# Designing a nanobody against a thioesterase domain-containing protein

The starting design is a 112-residue nanobody, modelled with its three CDR loops and part of its framework against the target, a thioesterase domain-containing protein from unclassified Betaproteobacteria. All structures and mutation effects here are computed predictions, not measurements.

Target sequence: MQGGMARSLGVRLISLTKKKVVAEMPIKPMHLNRAGRVNGGAIMAFADAVGAAGAVFNLPPGHRSGTIESKSNFFAAGKGPVLKAVSIPLHIGRTTSVWQTTIKNVDGGVAAIVTQTQIVIPAKSPGR

Starting nanobody: EVQLVESGGGLVQAGGSLRLSCVASGIILGDGKMAWYRQPPGNERDWVATILWGFGDYADSVKGRFTVSRDNAKNTLYLQMNSLEPEDTATYYCWDYSHEIWGQGTLVTVSS

In silico complex, binder last:
């Protein structure tokens, strides 16, 4: 329910600070396309969860965030046994934040880079 | 239906400790953002602490004294309050960001 996609994918947050998010996604058969490579959609969902965690962690009290834009560039096939993600903020402002998430294979090769923009808006309640 | 129920409040001497619980029913809390707020008598609700996954953030007035945590197996959010002072006297509420619901509140009174 909460974080349902990230939980279903098996995403593990390793560390979460205001300036850096580190996560892993162990690869399971559900992540693979017909060619036996990690599905690009799974990588996008992994990156989204990681960048969103950074954005939400940086929210002022009484605010929430939502994704305005997310762009993925894929450089190499994702493969097992685990994908590693590091997300850093490129911008943290009053009304937006921008997060860049780099997804790597265990050999250190970059599988993808994802940049996402999060809007910062007041929460419906408690209204502060 | 979906409910958050706080407990663990009471009367405590300054310098003492209390642990508040917020039990959820009708939903699974998971790793989502949740917060503790407090309302001192005659005042507005003030933010106290937030948890996202297992990582907490705190208001300056409580940092180092309060710790937010959760136990997913018990579907429960906690607030450990140490070194309590009279200024911490308030009704404490938990808030679930995803469902936008409040708990009913639990009163904490810190005597000098």
């Amino acid at each position: 329910m909460q974080g349902g996609m990230a939980r279903s994918l098996g995403v593990r947050l390793i560390s979460l600070t205001k300036k850096k998010v580190v996560a892993e996604m162990p690869i399971k058969p559900m992540h693979l396309n017909r060619a036996g490579r990690v599905n690009g959609g799974a990588i996008m969902a992994f990156a989204d969860a990681v960048g969103a965690a950074g954005a939400v962690f940086n929210l002022p009290p009484g605010h929430r965030s939502g994704t305005i834009e997310s762009k993925s560039n894929f450089f190499a096939a994702g493969k097992g046994p685990v994908l590693k993600a590091v997300s850093i903020p490129l911008h943290i402002g009053r009304t937006t934040s921008v997060w860049q998430t780099t997804i790597k294979n265990v050999d250190g090769g970059v599988a993808a880079i994802v940049t996402q923009t999060q809007i910062v808006i007041p929460a419906k309640s408690p209204g502060r | 239906e979906v409910q958050l129920v706080e407990s663990g409040g009471g009367l405590v001497q300054a310098g003492g400790s209390l642990r508040l619980s917020c039990v959820a029913s009708g939903i699974i809390l998971g790793d989502g953002k949740m917060a503790w707020y407090r309302q001192p008598p005659g005042n507005e609700r003030d933010w106290v602490a937030t948890i996202l996954w297992g990582f907490g953030d705190y208001a300056d007035s409580v940092k180092g004294r309060f710790t937010v945590s959760r136990d997913n197996a018990k579907n429960t959010l906690y607030l450990q309050m140490n070194s309590l002072e009279p200024e911490d006297t308030a009704t404490y509420y938990c808030w679930d960001y995803s469902h936008e619901i409040w708990g009913q509140g639990t009163l904490v009174t810190v005597s000098s």

Numbering runs sequentially along each chain, without an antibody scheme, and residues belong to the nanobody unless assigned to the target.

In CDR2, Leu52, Trp53 and Phe55 cover a largely hydrophobic patch formed by target Leu13, Ser15, Leu16, Ala53, Val56 and Phe57, while Asp57 makes a salt bridge with target Lys18. In CDR1, Ile28 has a backbone hydrogen bond to target Gln2, Asp31 pairs with target Arg7, and Lys33 rests on target Val56. CDR3 and the framework residues Trp47 and Trp102 meet target Pro61, His63, Lys124 and Pro126.

Each candidate is made from, and compared with, the best design so far, called the parent sequence.

1. What does p.Leu52Arg/p.Trp53Arg do in CDR2? Prediction: computed affinity decreases sharply. In the parent sequence, Leu52 lies against target Leu16, Ala53, Val56 and Phe57, and Trp53 against target Leu13. The candidate cannot be placed reliably. Burying charges on this oily patch is probably costly, though neither mutation is tested alone.

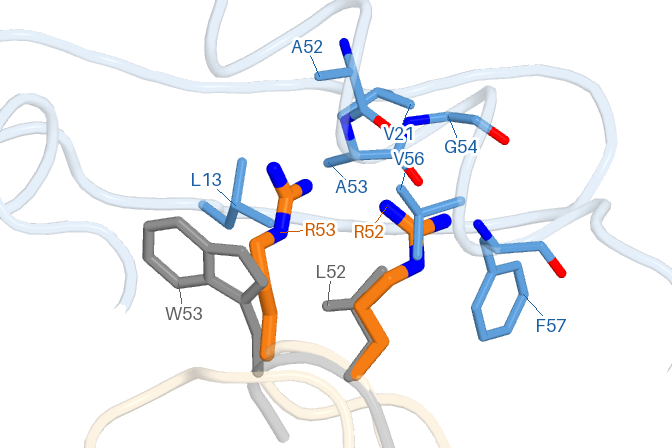
The p.Leu52Arg/p.Trp53Arg candidate is overlaid on the parent pose near target Leu13, Ala53, Val56 and Phe57, with old side chains gray, new ones orange and target residues blue. Throughout, dashed lines are the polar contacts of just the one model drawn; some don't hold up in repeat predictions, and the text doesn't count them.

2. How does lengthening a CDR1 acid with p.Asp31Glu turn out? Prediction: expected affinity is essentially unchanged, and the parent sequence stays. Glutamate keeps the salt bridge to target Arg7, so either acid appears able to reach. Elsewhere, Arg45 gains a contact with target Arg128, while Trp95 leaves target Pro126.

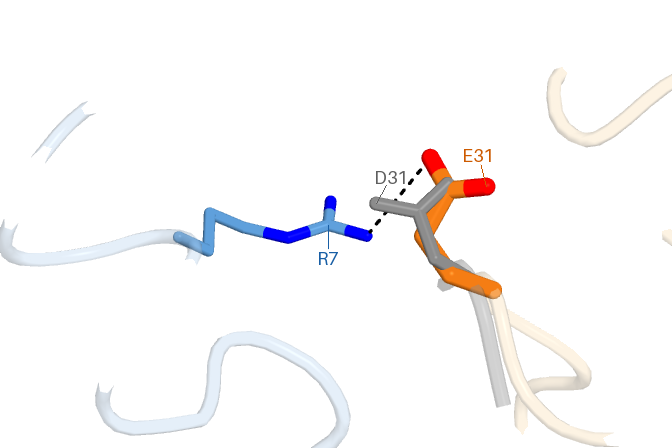
The p.Asp31Glu mutation is shown with target Arg7.

3. What follows from p.Gly56Lys/p.His99Leu? Prediction: modelled affinity decreases. Gly56 in CDR2 only grazes target Phe57, as His99 in CDR3 does target Gln2. The candidate has no dependable pose, and such faint original contacts do not explain the decline.

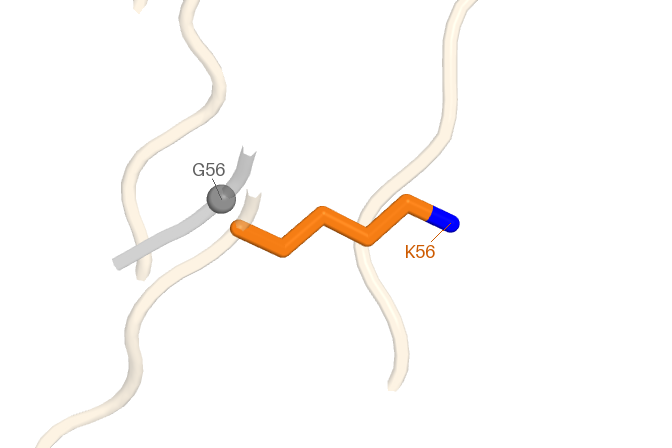
The p.Gly56Lys mutation is shown, with no target residue near enough to draw.

4. What happens when p.Phe55Asn swaps a CDR2 ring for an amide? Prediction: there is a large decrease in computed affinity. Phe55 lies along a target strand, touching its Leu13, Ser15 and Leu16. With asparagine the pose becomes uncertain, plausibly because a small polar group cannot cover those leucines as a ring does.

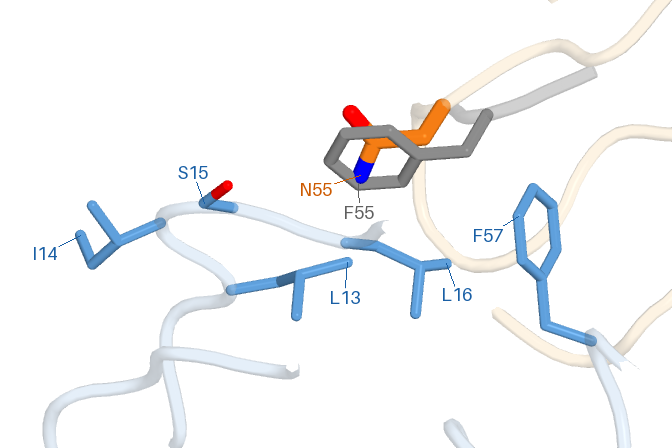
The p.Phe55Asn mutation appears beside target Leu13 through Leu16 and Phe57.

5. How does p.Ile27Val/p.Phe55Ile fare? Prediction: expected affinity decreases steeply. Ile27 in CDR1 has no consistent target contact, whereas Phe55 covers the strand, and the candidate finds no trustworthy pose. Branched isoleucine may be a poor substitute for a flat ring despite being hydrophobic, but an effect of Val27 cannot be excluded.

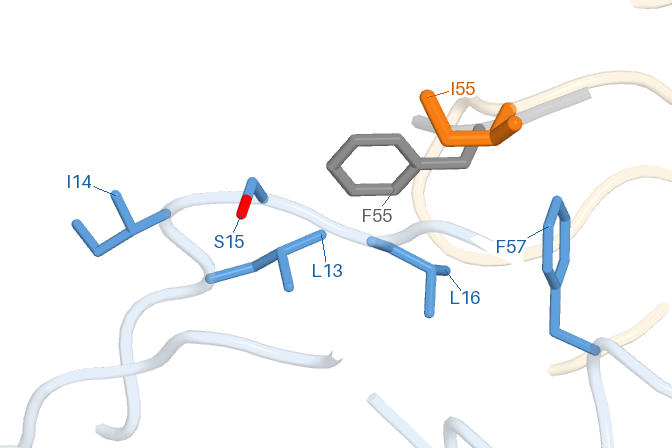
Target Leu13 through Leu16 and Phe57 are drawn around p.Phe55Ile.

6. What about p.Phe55Thr? Prediction: modelled affinity decreases, though less than with asparagine. The ring that covers the target strand is gone, and the pose is again unresolved. All the replacements are consistent with a preference for a broad aromatic face, but the contacts do not show why threonine costs less.

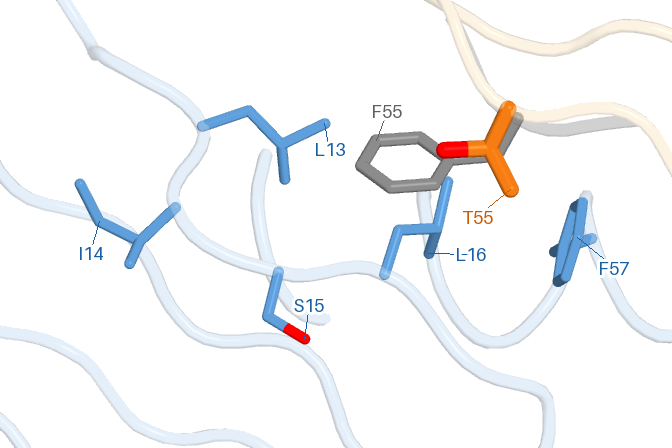
This view shows p.Phe55Thr with target Leu13 through Leu16 and Phe57.

7. What is the effect of p.Gly56Ala/p.Asp57Thr in CDR2? Prediction: computed affinity decreases. Alanine adds a methyl group near target Phe57, and threonine removes the charge that pairs with target Lys18. Losing that salt bridge is a plausible cause, but the mutations arrive together and the new contacts are uncertain.

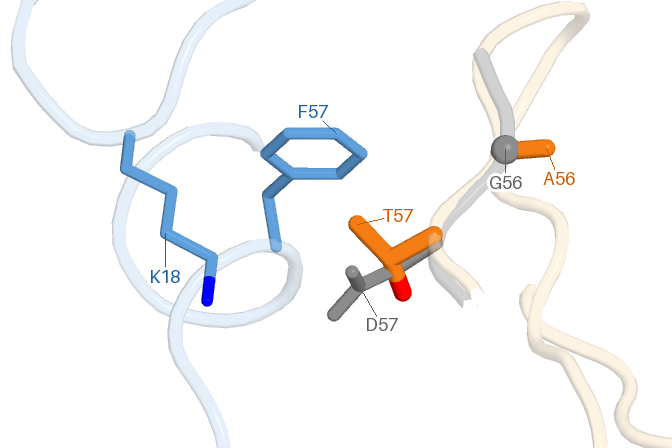
The p.Gly56Ala/p.Asp57Thr pair is shown with target Lys18 and Phe57.

8. What comes of exchanging CDR2 aromatics with p.Trp53Tyr? Prediction: expected affinity increases, and this candidate becomes the parent sequence. Tyr53 keeps the contact with target Leu13 and adds target Met1. The nanobody also shifts: Asp31 trades its salt bridge to target Arg7 for contact with target Gln2, Trp47 moves from target Pro61 to target Lys18, Thr50 reaches target Phe57, and Leu52 leaves target Ala53. The smaller ring may let the whole interface settle more comfortably.

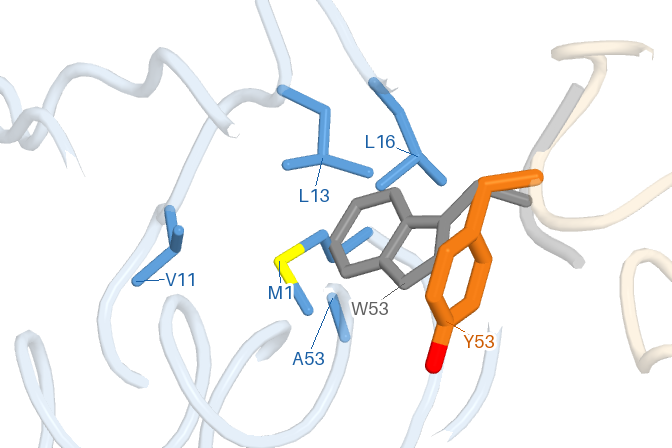
The p.Trp53Tyr mutation appears among target Met1, Val11, Leu13, Leu16 and Ala53.

9. Where does p.Met34Thr/p.Gly56Ala lead? Prediction: modelled affinity increases, and both mutations are carried forward. Position 34 in CDR1 has no lasting target contact before or after. Ala56 brushes target Leu16 as well as target Phe57, and neighbouring Asp57 gains contact with target Thr17. Alanine, being less flexible than glycine, may steady the loop, although Thr34 could contribute indirectly. Ala56 also occurs in candidate 7, with a different partner mutation and parent sequence, so it cannot take the credit alone.

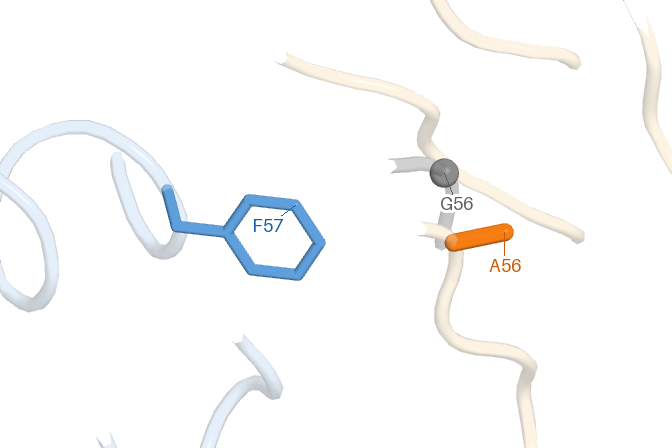
The p.Gly56Ala mutation is drawn with target Phe57.

10. How does the interface respond to p.Lys33Gln/p.Leu52Gly? Prediction: computed affinity decreases greatly. Lys33 in CDR1 lies against target Val56 and Phe57 and hydrogen-bonds to the backbone of target Val56, Phe57 and Leu59. Leu52 nestles against target Leu16 and Phe57. No reliable pose emerges for the candidate. Glutamine is shorter and uncharged, and glycine probably leaves a hollow, so either could be responsible.

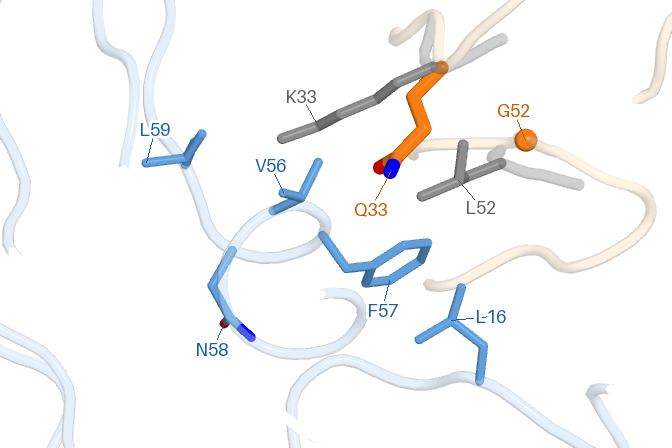
The p.Lys33Gln/p.Leu52Gly candidate is overlaid on the parent pose beside target Leu16 and Val56 through Leu59.

11. What does p.Glu100Val change in CDR3? Prediction: expected affinity decreases. Glu100 only skims target Ala123 and Lys124. Valine touches these and target Gly62 just as lightly, while Tyr97 gains contact with target Arg64. The contacts offer no clear explanation, though valine may be left with little of its hydrophobic surface buried.

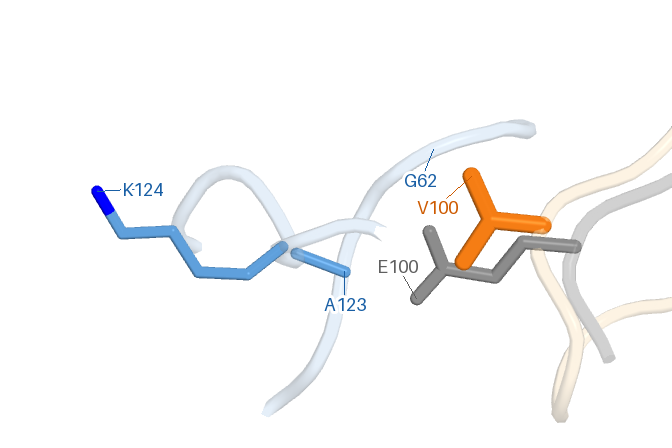
Target Gly62, Ala123 and Lys124 are shown around p.Glu100Val.

12. What results from p.Lys33Leu/p.Ala56Asp? Prediction: a large decrease in modelled affinity follows. A leucine side chain cannot reproduce the hydrogen bonds from Lys33 to the target backbone, and aspartate puts a charge where alanine brushes target Leu16 and Phe57. Both are plausible penalties, but the candidate's placement is too uncertain to confirm either.

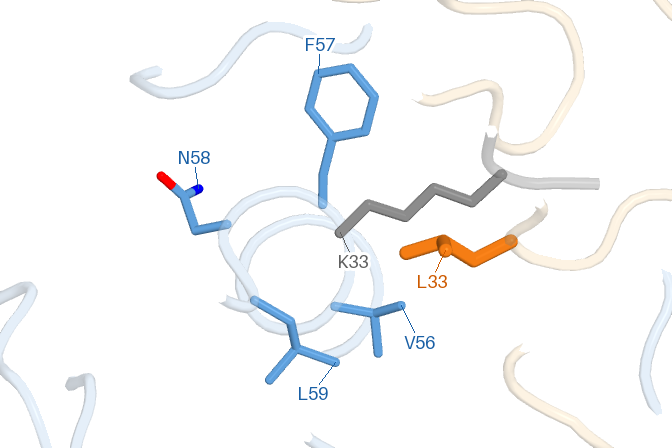
The p.Lys33Leu mutation appears with target Val56, Phe57, Asn58 and Leu59.

13. How does p.Asp57Phe/p.Glu100Gln compare with the parent sequence? Prediction: computed affinity decreases sharply. Asp57 touches target Thr17, Lys18 and Phe57 and hydrogen-bonds to the backbone of target Lys18. Its replacement lies against target Leu16 and Phe57, without that bond. Gln100 goes from glutamate's glancing contacts to hydrogen bonds with the backbone of target Gly62 and His63, and Asp31 regains its salt bridge to target Arg7. The lost polar contacts at position 57 may outweigh these additions.

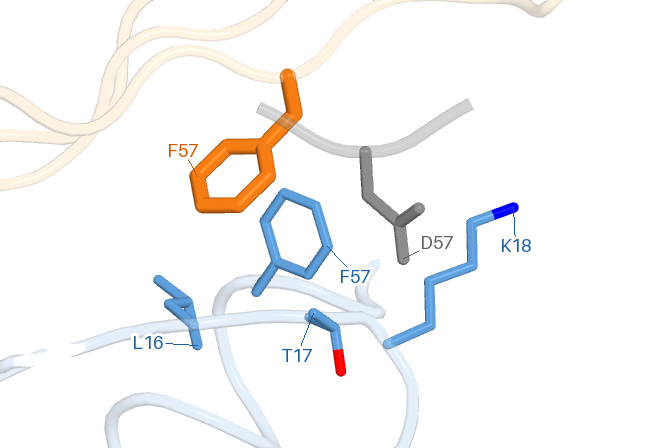
The nanobody's p.Asp57Phe mutation is shown with target Leu16, Thr17, Lys18 and Phe57.

14. What happens with p.Asp31Thr/p.Trp95Ile? Prediction: expected affinity decreases by a wide margin. Position 31 in CDR1 loses its light touch on target Gln2. In CDR3, Ile95 still meets target Pro61, and Tyr97 joins it there. Aromatic rings often stack well on proline, so isoleucine may make a poorer contact, but the two mutations are not separated.

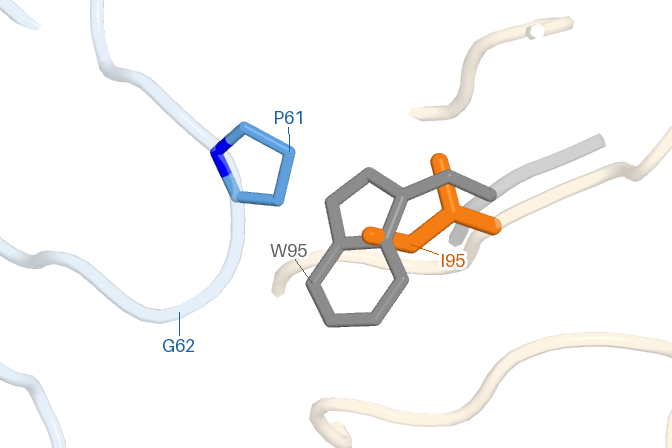
This view shows p.Trp95Ile beside target Pro61 and Gly62.

15. What does p.Glu100Gln do alone? Prediction: modelled affinity increases, and the mutation joins the parent sequence. Where glutamate skims target Ala123 and Lys124, glutamine sits against target Gly62 and Ala123 and hydrogen-bonds to the backbone of target Gly62 and His63. Its amide can donate hydrogen bonds, which neither a glutamate nor a valine side chain can, and this probably explains the gain. The result also points to p.Asp57Phe as the damaging mutation in candidate 13.

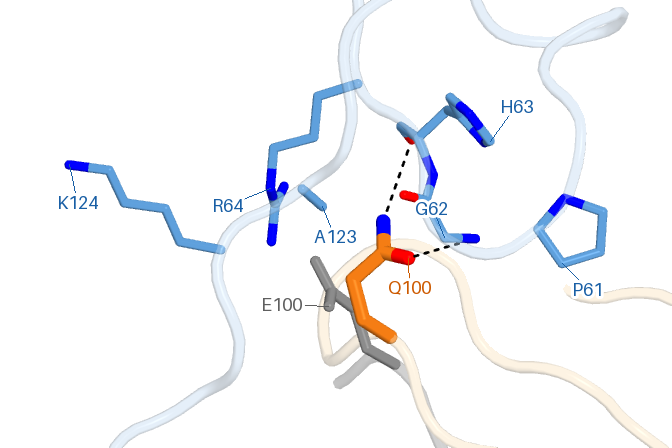
The p.Glu100Gln mutation is drawn with target Pro61 through Arg64, Ala123 and Lys124.

16. What is the effect of restoring the original CDR2 ring with p.Tyr53Trp? Prediction: computed affinity decreases, so Tyr53 stays. Tyrosine touches target Met1 and Leu13, while tryptophan also reaches target Gln2, Leu16 and Ala53. Wider contact need not mean a better fit: as candidate 8 suggests, the bulkier ring may be harder to accommodate.

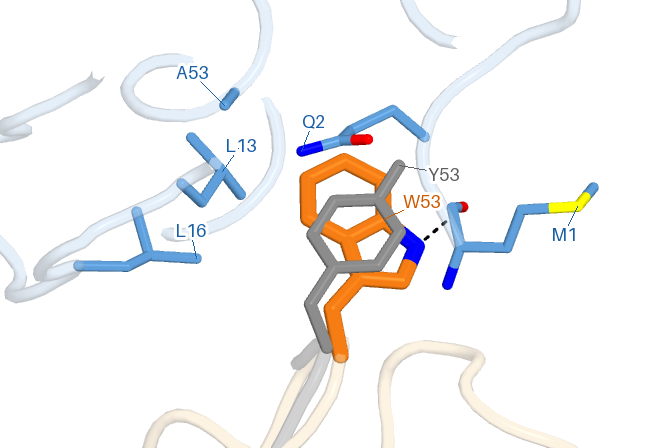
The p.Tyr53Trp mutation appears among target Met1, Gln2, Leu13, Leu16 and Ala53.

The best design overall is candidate 15, which carries p.Met34Thr/p.Trp53Tyr/p.Gly56Ala/p.Glu100Gln. Its predicted affinity is far higher than the starting design's, and its interface is modelled with confidence.

Final nanobody: EVQLVESGGGLVQAGGSLRLSCVASGIILGDGKTAWYRQPPGNERDWVATILYGFADYADSVKGRFTVSRDNAKNTLYLQMNSLEPEDTATYYCWDYSHQIWGQGTLVTVSS

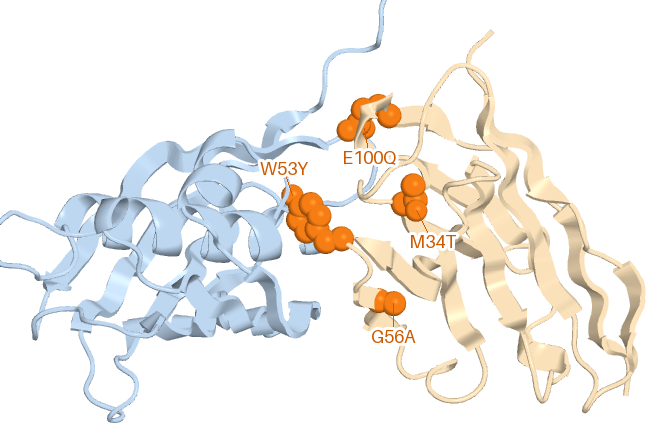
The final complex has the target in pale blue and the nanobody in pale orange, with side chains that differ from the start as orange spheres.

Against this target, the predictions favor a hydrophobic CDR2 face over the target's Leu13 to Leu16 strand and helical Phe57. That means leucine at 52, tyrosine in preference to tryptophan at 53, and phenylalanine at 55, with Thr50 alongside. Ala56 and Thr34 are supported only as a pair. A second, aromatic cluster of Tyr37, Trp95 and Trp102 surrounds target Pro61, while Tyr97 meets target Val56, Leu59 and Arg64, and Trp47 rests on target Lys18. Of these aromatics, only Trp95 is probed by mutation.

The predictions also favor polar side chains that reach the target's backbone: Lys33 at the end of the target helix, Asp57 at target Lys18, and Gln100 at target Gly62 and His63. They argue most directly against small polar residues at 55, phenylalanine at 57 and valine at 100. On the less specific evidence of paired mutations, they also discourage arginines at 52 and 53, glycine at 52, a charge at 56, and replacing Lys33 or Trp95.